# Substitution notes on a minibinder for a Lactobacillus SAM-dependent methyltransferase

The target is a SAM-dependent methyltransferase from Lactobacillus (the sequence may be one domain of it).

Target sequence: MTQFIEKISALAKEFADPELGRQVQEIKMIDECVSSQRMLLFAPDRLGISDDRFAELTWELPDSQIKDLRVLNNLLNNVRQYLSLEYGIWSLPNMETAQLFKNELGIETALEVMAGNAYWSKALSEAGIQVWATDSLEWSRSSKTGNKTIYAVENIQDKKEVMKYA

Starting minibinder: MRELLSEKKSYRLYFDPDDDSLELEIRSDFRSPLELRPKGGARRAEIIKDGDTARIKVFNARRRR

Folding the sequences together gives this model.
């Protein structure tokens, strides 16, 4: 478990709030799925603490705990940035949506342009959709996180292939 | 006016009788452009971002599942 996840977990324990506990468990599940290159089954719920809930949780608390909750909320709102920095992931696909594309919308082929780690391509492929994933040479060269491709990404020549499908 | 066909944890699916399209609201952001091609030809899907959700419209869709 990374220091980011450990900090969120520790701060959430201060408040004994079931919703914060749920968010911590969801973040841990997302981290486990992503780190093991497995797909989420469902879209994650929103993370963070609404202004109204923040006021409720901090009612009559000392300033030190209010500060801790503010830090926790900032971390919760930055989980996507954490995933980007830690794993090079820009999107969080899910199998429920990928299967909808196949089974209900009748999608048979898909193209992911400027795919990066091609994470949606992997989800679509697992649902039985024939998928092409391409990445620009510029995007590929600018990555500094040592991104691992979850699905094979075709080279720059494939910009011409994209035009065939337009 | 849109008819809600299905609501799941990850999406809402509607039918739009005005243009015989399926409209999908997805609880996920798309950072990479996706082109989705249904069986049966030159139909297309358009992705419409609306805050923290994405909407996809598929034309020449079925009225029901």

Every structure and every effect on binding described here was computed; nothing was measured at the bench.

## S28V

Summary for S28V, as predicted: a neutral change. The baseline stayed as it was, with Ser28. This residue sits in a binder loop, where the serine side chain hydrogen-bonded to the backbone of the target's Leu92. Valine has no polar group to do that, and in the model it packed against the target's Trp120 instead. The binder's Leu24 also picked up a contact with the target's Leu105. A plausible reading is that the new greasy contacts roughly paid for the lost hydrogen bond.

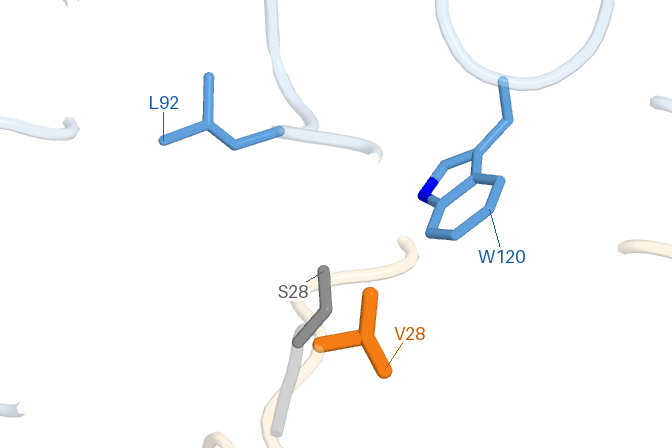
Close-up of S28V, with the old side chain in gray, the new one in orange, and the target's Leu92 and Trp120 in blue. Throughout, dashed lines are the polar contacts of just the one model drawn; the text goes by what most predictions agree on, which may be fewer bonds.

## S32N and L34K

Predicted affinity for the S32N/L34K double mutant went down, and by a lot, so neither substitution was kept. In the baseline, Ser32, in a loop, touched the target's Glu112 and hydrogen-bonded to the backbone of Met114. Leu34, on the fourth strand, packed on Glu112 and Trp120. The model couldn't settle on a believable complex for the mutant, so there are no new contacts to read. Putting a charged lysine where leucine had met Trp120 probably hurt, but the asparagine came along with it and the two can't be separated.

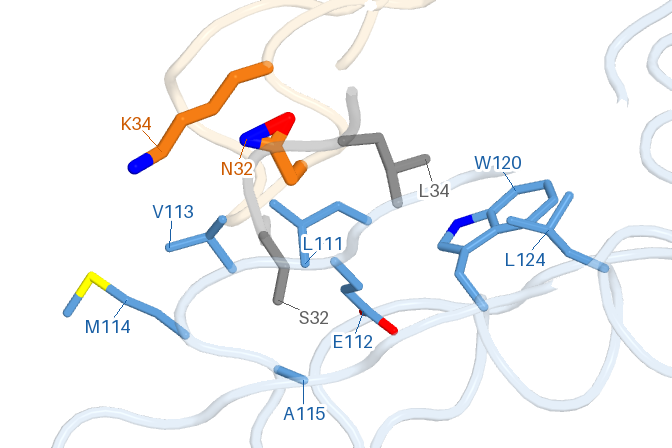
Close-up of S32N and L34K, laid onto the earlier design's pose, with the target's Leu111, Glu112, Val113, Met114, Ala115, Trp120 and Leu124.

## E35V and I56V

The E35V/I56V mutant, modelled in complex with the target, was seemingly a stronger binder, and both substitutions went into the baseline. Residue 35 is on the fourth strand, paired backbone to backbone with the target's Leu111. That pairing survived, and Val35 added side-chain packing on Leu111 that Glu35 had lacked. Residue 56, on the sixth strand, packed on the target's Phe101 both before and after. The likely reason is that an uncharged, greasy side chain suits Leu111 better than a glutamate does. Still, the pair was only tried together, so I56V may have contributed too.

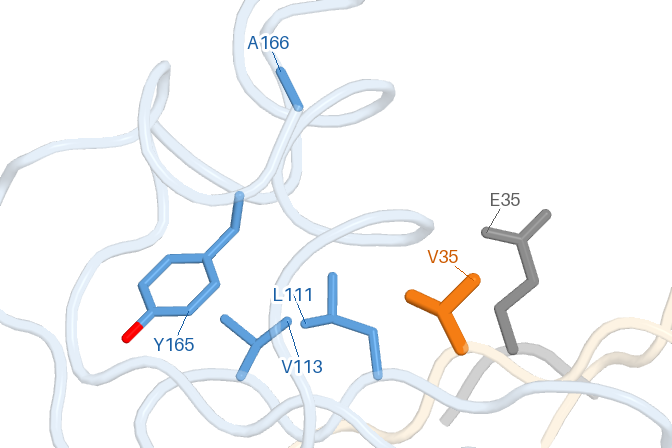
Close-up of E35V, with the target's Leu111, Val113, Tyr165 and Ala166.

## R27Y

Swapping in R27Y was predicted to leave the binder a stronger binder of the target, and Tyr27 joined the baseline. That's surprising on paper. Arg27, in a loop, had formed a salt bridge with the target's Asp45 and a side-chain hydrogen bond to the backbone of Pro44, while Tyr27 made no steady contact with the target at all. Elsewhere, the binder's Leu13 gained packing on Glu104, but Lys8, Lys9 and Ser10 each lost a contact. The contact list doesn't explain this gain.

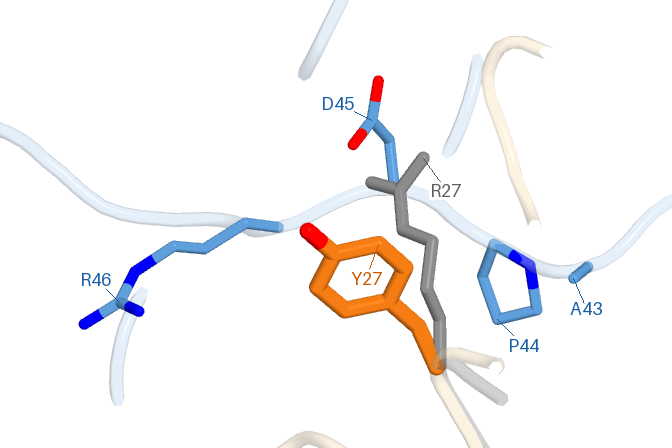
Close-up of R27Y, with the target's Ala43, Pro44, Asp45 and Arg46.

## I26R, D29W and P33L

Summary for the I26R/D29W/P33L triple mutant: a large predicted setback, and the baseline was unchanged. Ile26, on the third strand, had packed on the target's Phe101; Arg26 touched Ala43 instead. In the next loop, Asp29 gave up its salt bridge with the target's Arg80, though Trp29 packed widely, on Leu47, Val79, Arg80, Leu83 and Leu92. Leu33 kept the backbone pairing with Val113 but lost proline's packing on it. The losses at Phe101 and Arg80 probably mattered, but three changes at once leave the blame shared. It does show that a long list of new contacts is no guarantee.

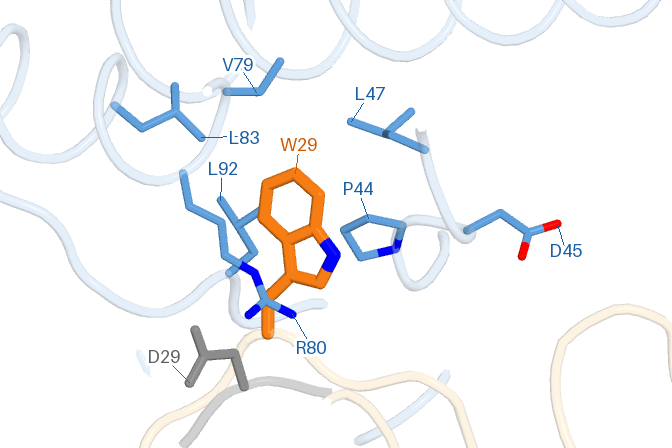
Close-up of D29W, with the target's Pro44, Asp45, Leu47, Val79, Arg80, Leu83 and Leu92.

## Y11F, L13A and L36R

Predicted affinity for the Y11F/L13A/L36R mutant went sharply down, and the baseline carried on without it. Tyr11 and Leu13 are on the second strand: the first packed on the target's Glu96 and Leu100, the second on Glu104. Leu36, on the fourth strand, packed on Phe101 and Ile107. No trustworthy complex came out of the modelling, so the new side chains' contacts are unknown. Placing a charged arginine against Phe101 and Ile107 is the most obvious suspect, though the other two changes can't be cleared.

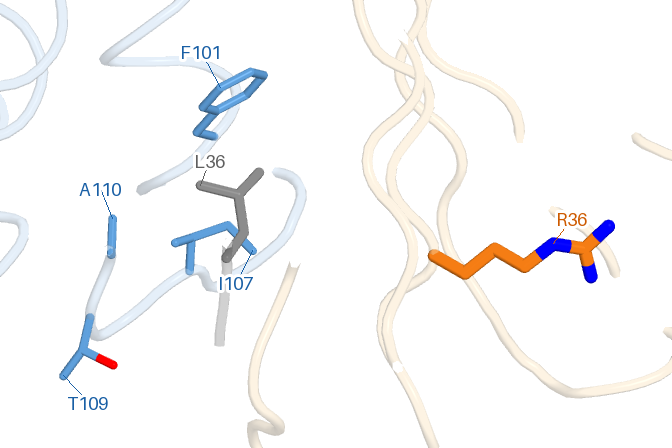
Close-up of L36R, laid onto the earlier design's pose, with the target's Phe101, Ile107, Thr109 and Ala110.

## L22A and P33K

The L22A/P33K mutant, modelled with the target, was seemingly a much weaker binder, and it was set aside. Leu22, on the third strand, had only light contact with the target's Glu104 and Leu105, and Ala22 kept just a trace of the latter. In the loop before the fourth strand, Lys33 held the backbone pairing with Val113 but not the packing on it. Lys8, Lys9 and Ser10 regained contacts, while Leu24 and Phe30 lost theirs with Leu105 and Phe101. The loss of greasy surface probably counted, with no way to divide it between the two substitutions.

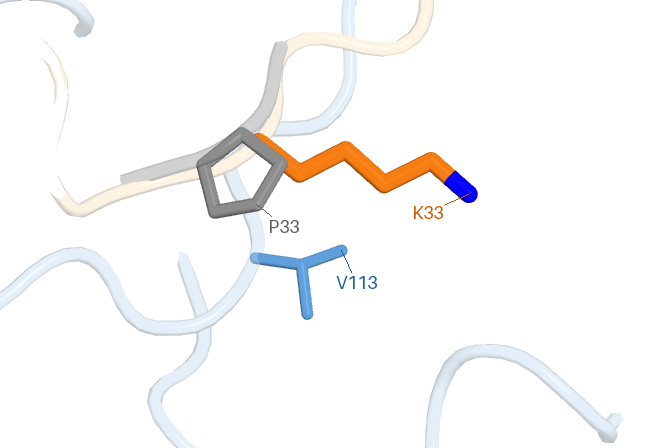
Close-up of P33K, with the target's Val113.

## L34W, R37H and K39L

Swapping in L34W, R37H and K39L was predicted to leave the binder a stronger binder of the target, and all three entered the baseline. Trp34 covered far more than Leu34 had, reaching the target's Ala110, Leu111, Glu112, Trp120, Ser121, Leu124 and Val131. His37 kept the strand pairing with Glu108 and Thr109 and added a side-chain hydrogen bond to Thr109, giving up Arg37's contacts with Lys164 and Tyr165. Leu39, in the loop after the strand, kept its backbone pairing with Gly106 but lost lysine's packing on Glu108. Tryptophan's large aromatic surface is the likeliest contributor, but this mutant alone can't prove it.

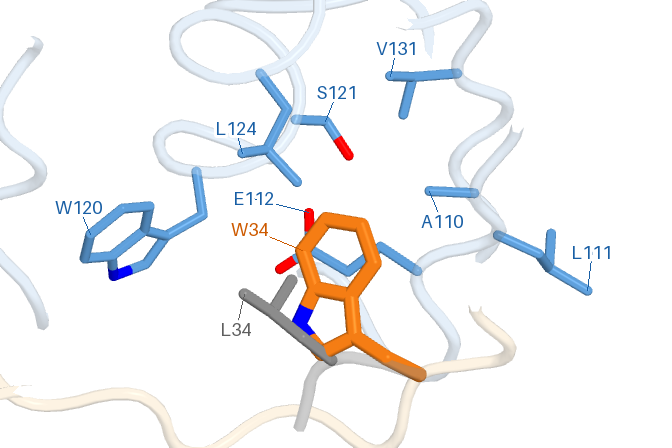
Close-up of L34W, with the target's Ala110, Leu111, Glu112, Trp120, Ser121, Leu124 and Val131.

## L13I and F30Y

Summary for L13I/F30Y: a large setback by prediction, so Leu13 and Phe30 stayed. Ile13 packed on the target's Glu104 rather than Leu100. Phe30, in a loop, had packed on Phe101 and Trp120, and Tyr30 made no steady contact. The whole binder also shifted in the model, costing Lys8, Tyr11 and Ile26 one contact each. Tyrosine's added polar hydroxyl may suit that greasy spot poorly, but L13I could share the blame.

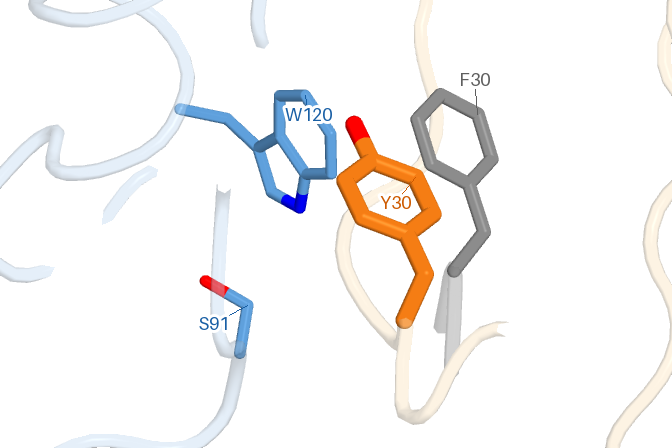
Close-up of F30Y, with the old binder laid onto the new pose and the target's Ser91 and Trp120.

## K9P

Predicted affinity for the K9P mutant went far down, and Lys9 stayed in the baseline. Lys9 sits in a loop near the binder's start, where it packed on the target's Phe42 and made a salt bridge with Asp45. Pro9 has no charge to offer and kept only a faint contact with Asp45. Neighbors suffered too: Lys8 lost its packing on Glu96, and Ser10 lost hydrogen bonds to the backbone of Ala43 and to Asn94. The missing positive charge probably explains part of the drop.

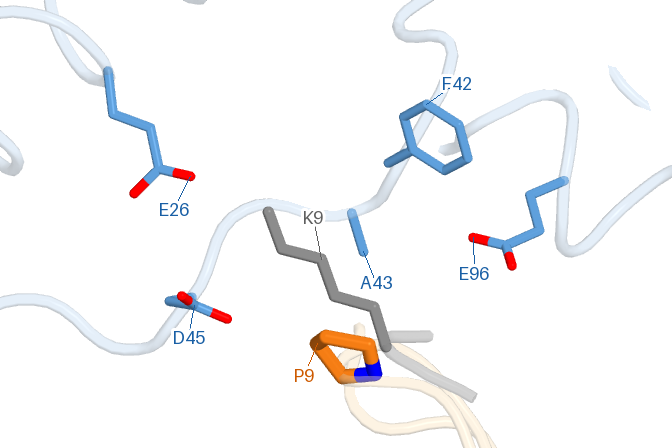
Close-up of K9P, with the target's Glu26, Phe42, Ala43, Asp45 and Glu96.

## H37R

The H37R mutant, modelled in complex with the target, was seemingly a weaker binder, so His37 was retained. This put back the starting residue by itself. Arg37 still paired through its backbone with the target's Glu108 and Thr109, but its side chain hydrogen-bonded to the backbone of Ala166 rather than to Thr109. The lost side-chain bond to Thr109 may be the reason. Contacts of Lys8, Lys9 and Ser10 also changed, but similar changes accompanied the favorable R27Y, so they're weak evidence.

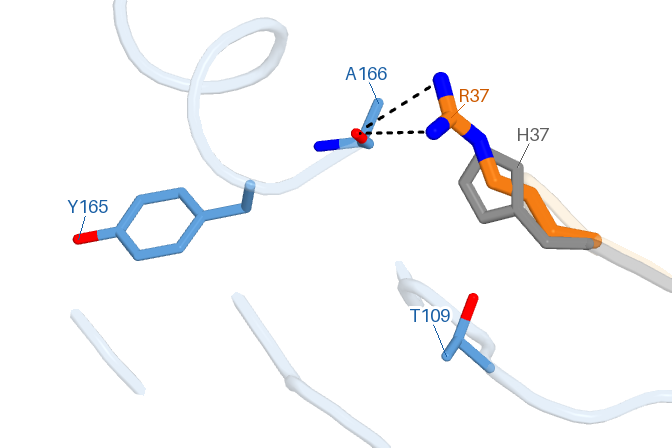
Close-up of H37R, with the target's Thr109, Tyr165 and Ala166.

## L39K

Swapping in L39K was predicted to leave the binder a weaker binder of the target, and Leu39 remained. Again this was the starting residue put back alone. Lys39 kept the backbone pairing with Gly106 and even regained packing on the target's Glu108, an oppositely charged partner. Asp29 gained hydrogen bonds as well, while Lys8, Lys9 and Ser10 lost contacts. Nothing at position 39 itself accounts for the drop.

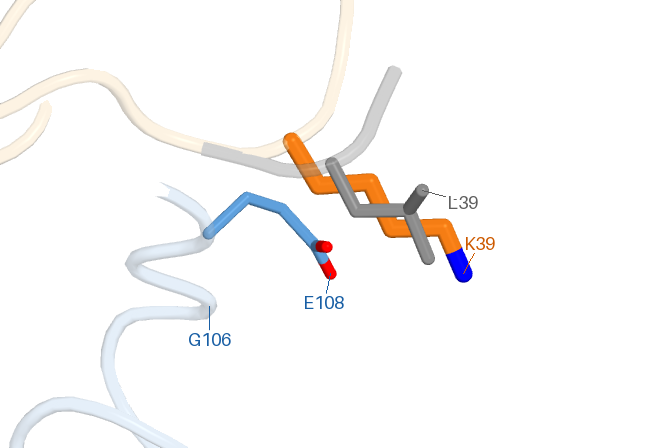
Close-up of L39K, with the target's Gly106 and Glu108.

## W34L

Summary for W34L: a large predicted setback, and Trp34 stayed in the baseline. This substitution tested the tryptophan on its own. Leu34 packed only on the target's Glu112, losing Ala110, Leu111, Trp120, Ser121, Leu124 and Val131. Arg31 gained contacts with Trp90 and Ser91, which evidently didn't make up for it in the prediction. The simplest inference is size: leucine is too small to cover this patch.

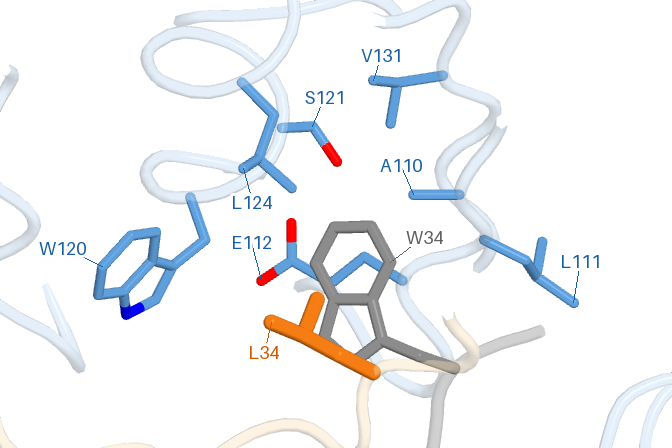
Close-up of W34L, with the target's Ala110, Leu111, Glu112, Trp120, Ser121, Leu124 and Val131.

## S10N, H37R and L39K

Predicted affinity for the S10N/H37R/L39K mutant went down, and none of the three was kept. Ser10, in the loop before the second strand, had hydrogen-bonded to the target's Asn94, Glu96 and the backbone of Ala43; Asn10 only packed on Ala43. Arg37 lost the side-chain bond to Thr109, and Lys39 regained Glu108. H37R and L39K had each looked worse alone, so the result fits, but asparagine's share can't be read from this mutant.

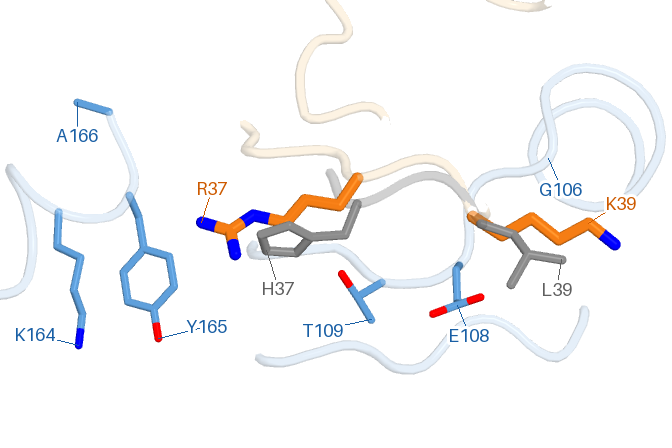
Close-up of H37R and L39K, with the target's Gly106, Glu108, Thr109, Lys164, Tyr165 and Ala166.

## S6A, S32L and H37R

The S6A/S32L/H37R mutant, modelled with the target, was seemingly a much weaker binder, and the baseline held. Residue 6, on the first strand, made no steady contact either way. Leu32 packed on the target's Trp120 but lost serine's hydrogen bonds to Glu112 and the backbone of Met114. Arg37 kept backbone pairing with Thr109 only. The binder shifted, and Lys9 ended up near the like-charged Arg22 of the target. Losing serine's polar contacts probably hurt, alongside H37R, already unfavorable alone.

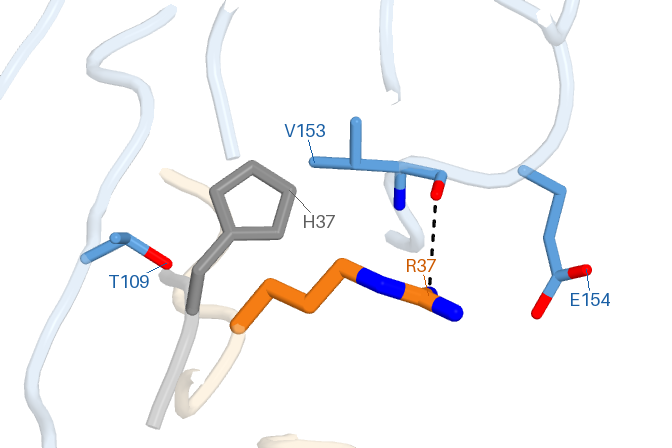
Close-up of H37R, with the old binder laid onto the new pose and the target's Thr109, Val153 and Glu154.

## L36F

Swapping in L36F was predicted to leave the binder a much weaker binder of the target, so Leu36 stayed. Phe36 still packed on the target's Phe101 and Ile107 and even added Ala110. But the binder moved, and Leu13, Leu24 and Ile26 lost contacts with Leu100, Leu105 and Trp120. Phenylalanine is bulkier, and perhaps there wasn't room for it without disturbing its neighbors.

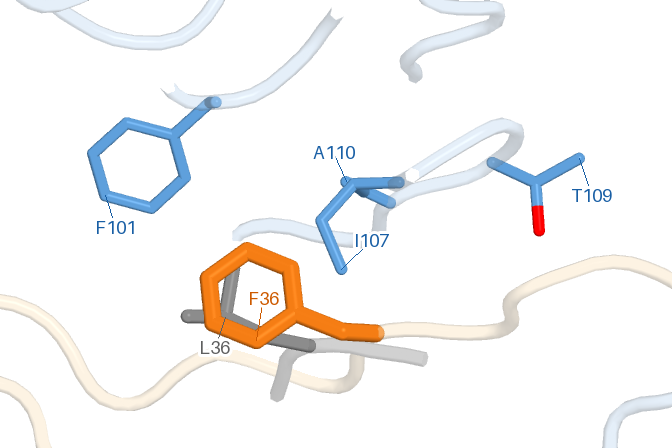
Close-up of L36F, with the old binder laid onto the new pose and the target's Phe101, Ile107, Thr109 and Ala110.

## S10N

Summary for S10N: a large setback, as predicted, and Ser10 was kept. Here the asparagine was tested alone. It packed on the target's Ala43 and hydrogen-bonded to Glu96, but lost serine's bonds to Asn94 and the backbone of Ala43. Lys8, Lys9 and Tyr11 each dropped a contact too. Asparagine is polar as well, so polarity alone isn't enough; its larger size may be what fits badly.

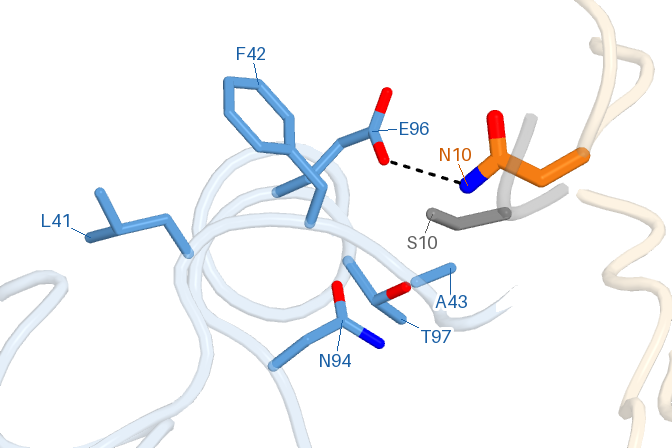
Close-up of S10N, with the target's Leu41, Phe42, Ala43, Asn94, Glu96 and Thr97.

## I26L and L39K

Predicted affinity for the I26L/L39K mutant went down, and neither substitution was carried forward. Leu26 still packed on the target's Thr97 and Phe101 but lost Trp120. Lys39 again touched Glu108, and Ser28 lost its bond to the backbone of Leu92. Since L39K had looked worse alone, the effect of I26L remains open.

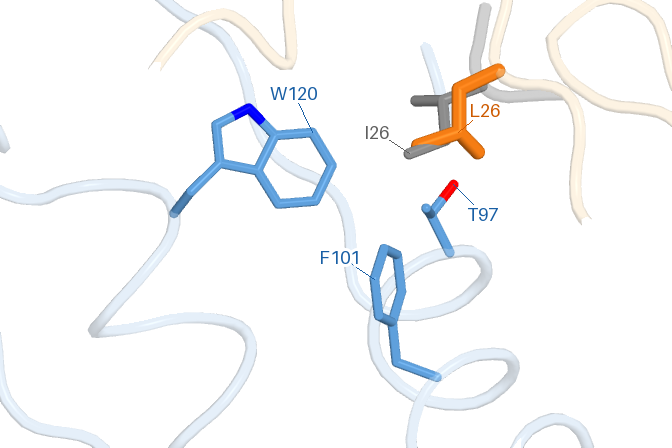
Close-up of I26L, with the target's Thr97, Phe101 and Trp120.

## The overall best

The best design was the baseline left standing: the start plus R27Y, L34W, E35V, R37H, K39L and I56V. It was predicted to bind far better than the start.

Final sequence: MRELLSEKKSYRLYFDPDDDSLELEIYSDFRSPWVLHPLGGARRAEIIKDGDTARVKVFNARRRR

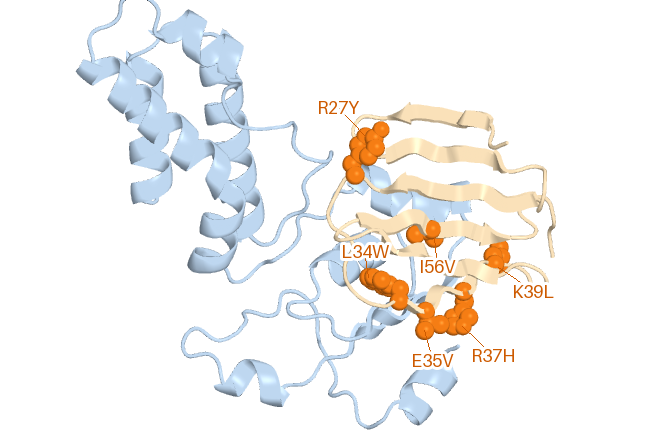
The whole final complex, with the target in pale blue, the binder in pale orange, and the side chains that differ from the start as orange spheres.

## What this target wants from a binder

The predictions favor a broad aromatic side chain at position 34, facing the target's Ala110 to Glu112 and Trp120 to Leu124. Tryptophan beat leucine there in a clean test, and lysine fared badly in a pair. Next door, they favor leucine at 36 against Phe101 and Ile107: phenylalanine alone was much worse, and arginine failed in company. Valine at 35 looks good over Leu111, though it was only tested alongside I56V.

At the binder's start, keep Lys9 near Phe42 and Asp45, and keep the small, polar Ser10 by Ala43, Asn94 and Glu96. Both did much worse when replaced singly. Histidine at 37 and leucine at 39 each beat the original charged residue, the first perhaps through Thr109, the second for no visible reason. Tyrosine at 27 was also favored without a contact to explain it, while position 28 tolerated serine or valine.

The evidence is softer for Tyr11, Leu13, Leu22, Ile26, Asp29, Phe30, Ser32 and Pro33, whose replacements were tested only in groups. Keeping them is the cautious choice. Above all, the predictions advise against charge on the greasy Phe101, Ile107 and Trp120 surface, and against judging a substitution by how many contacts it adds.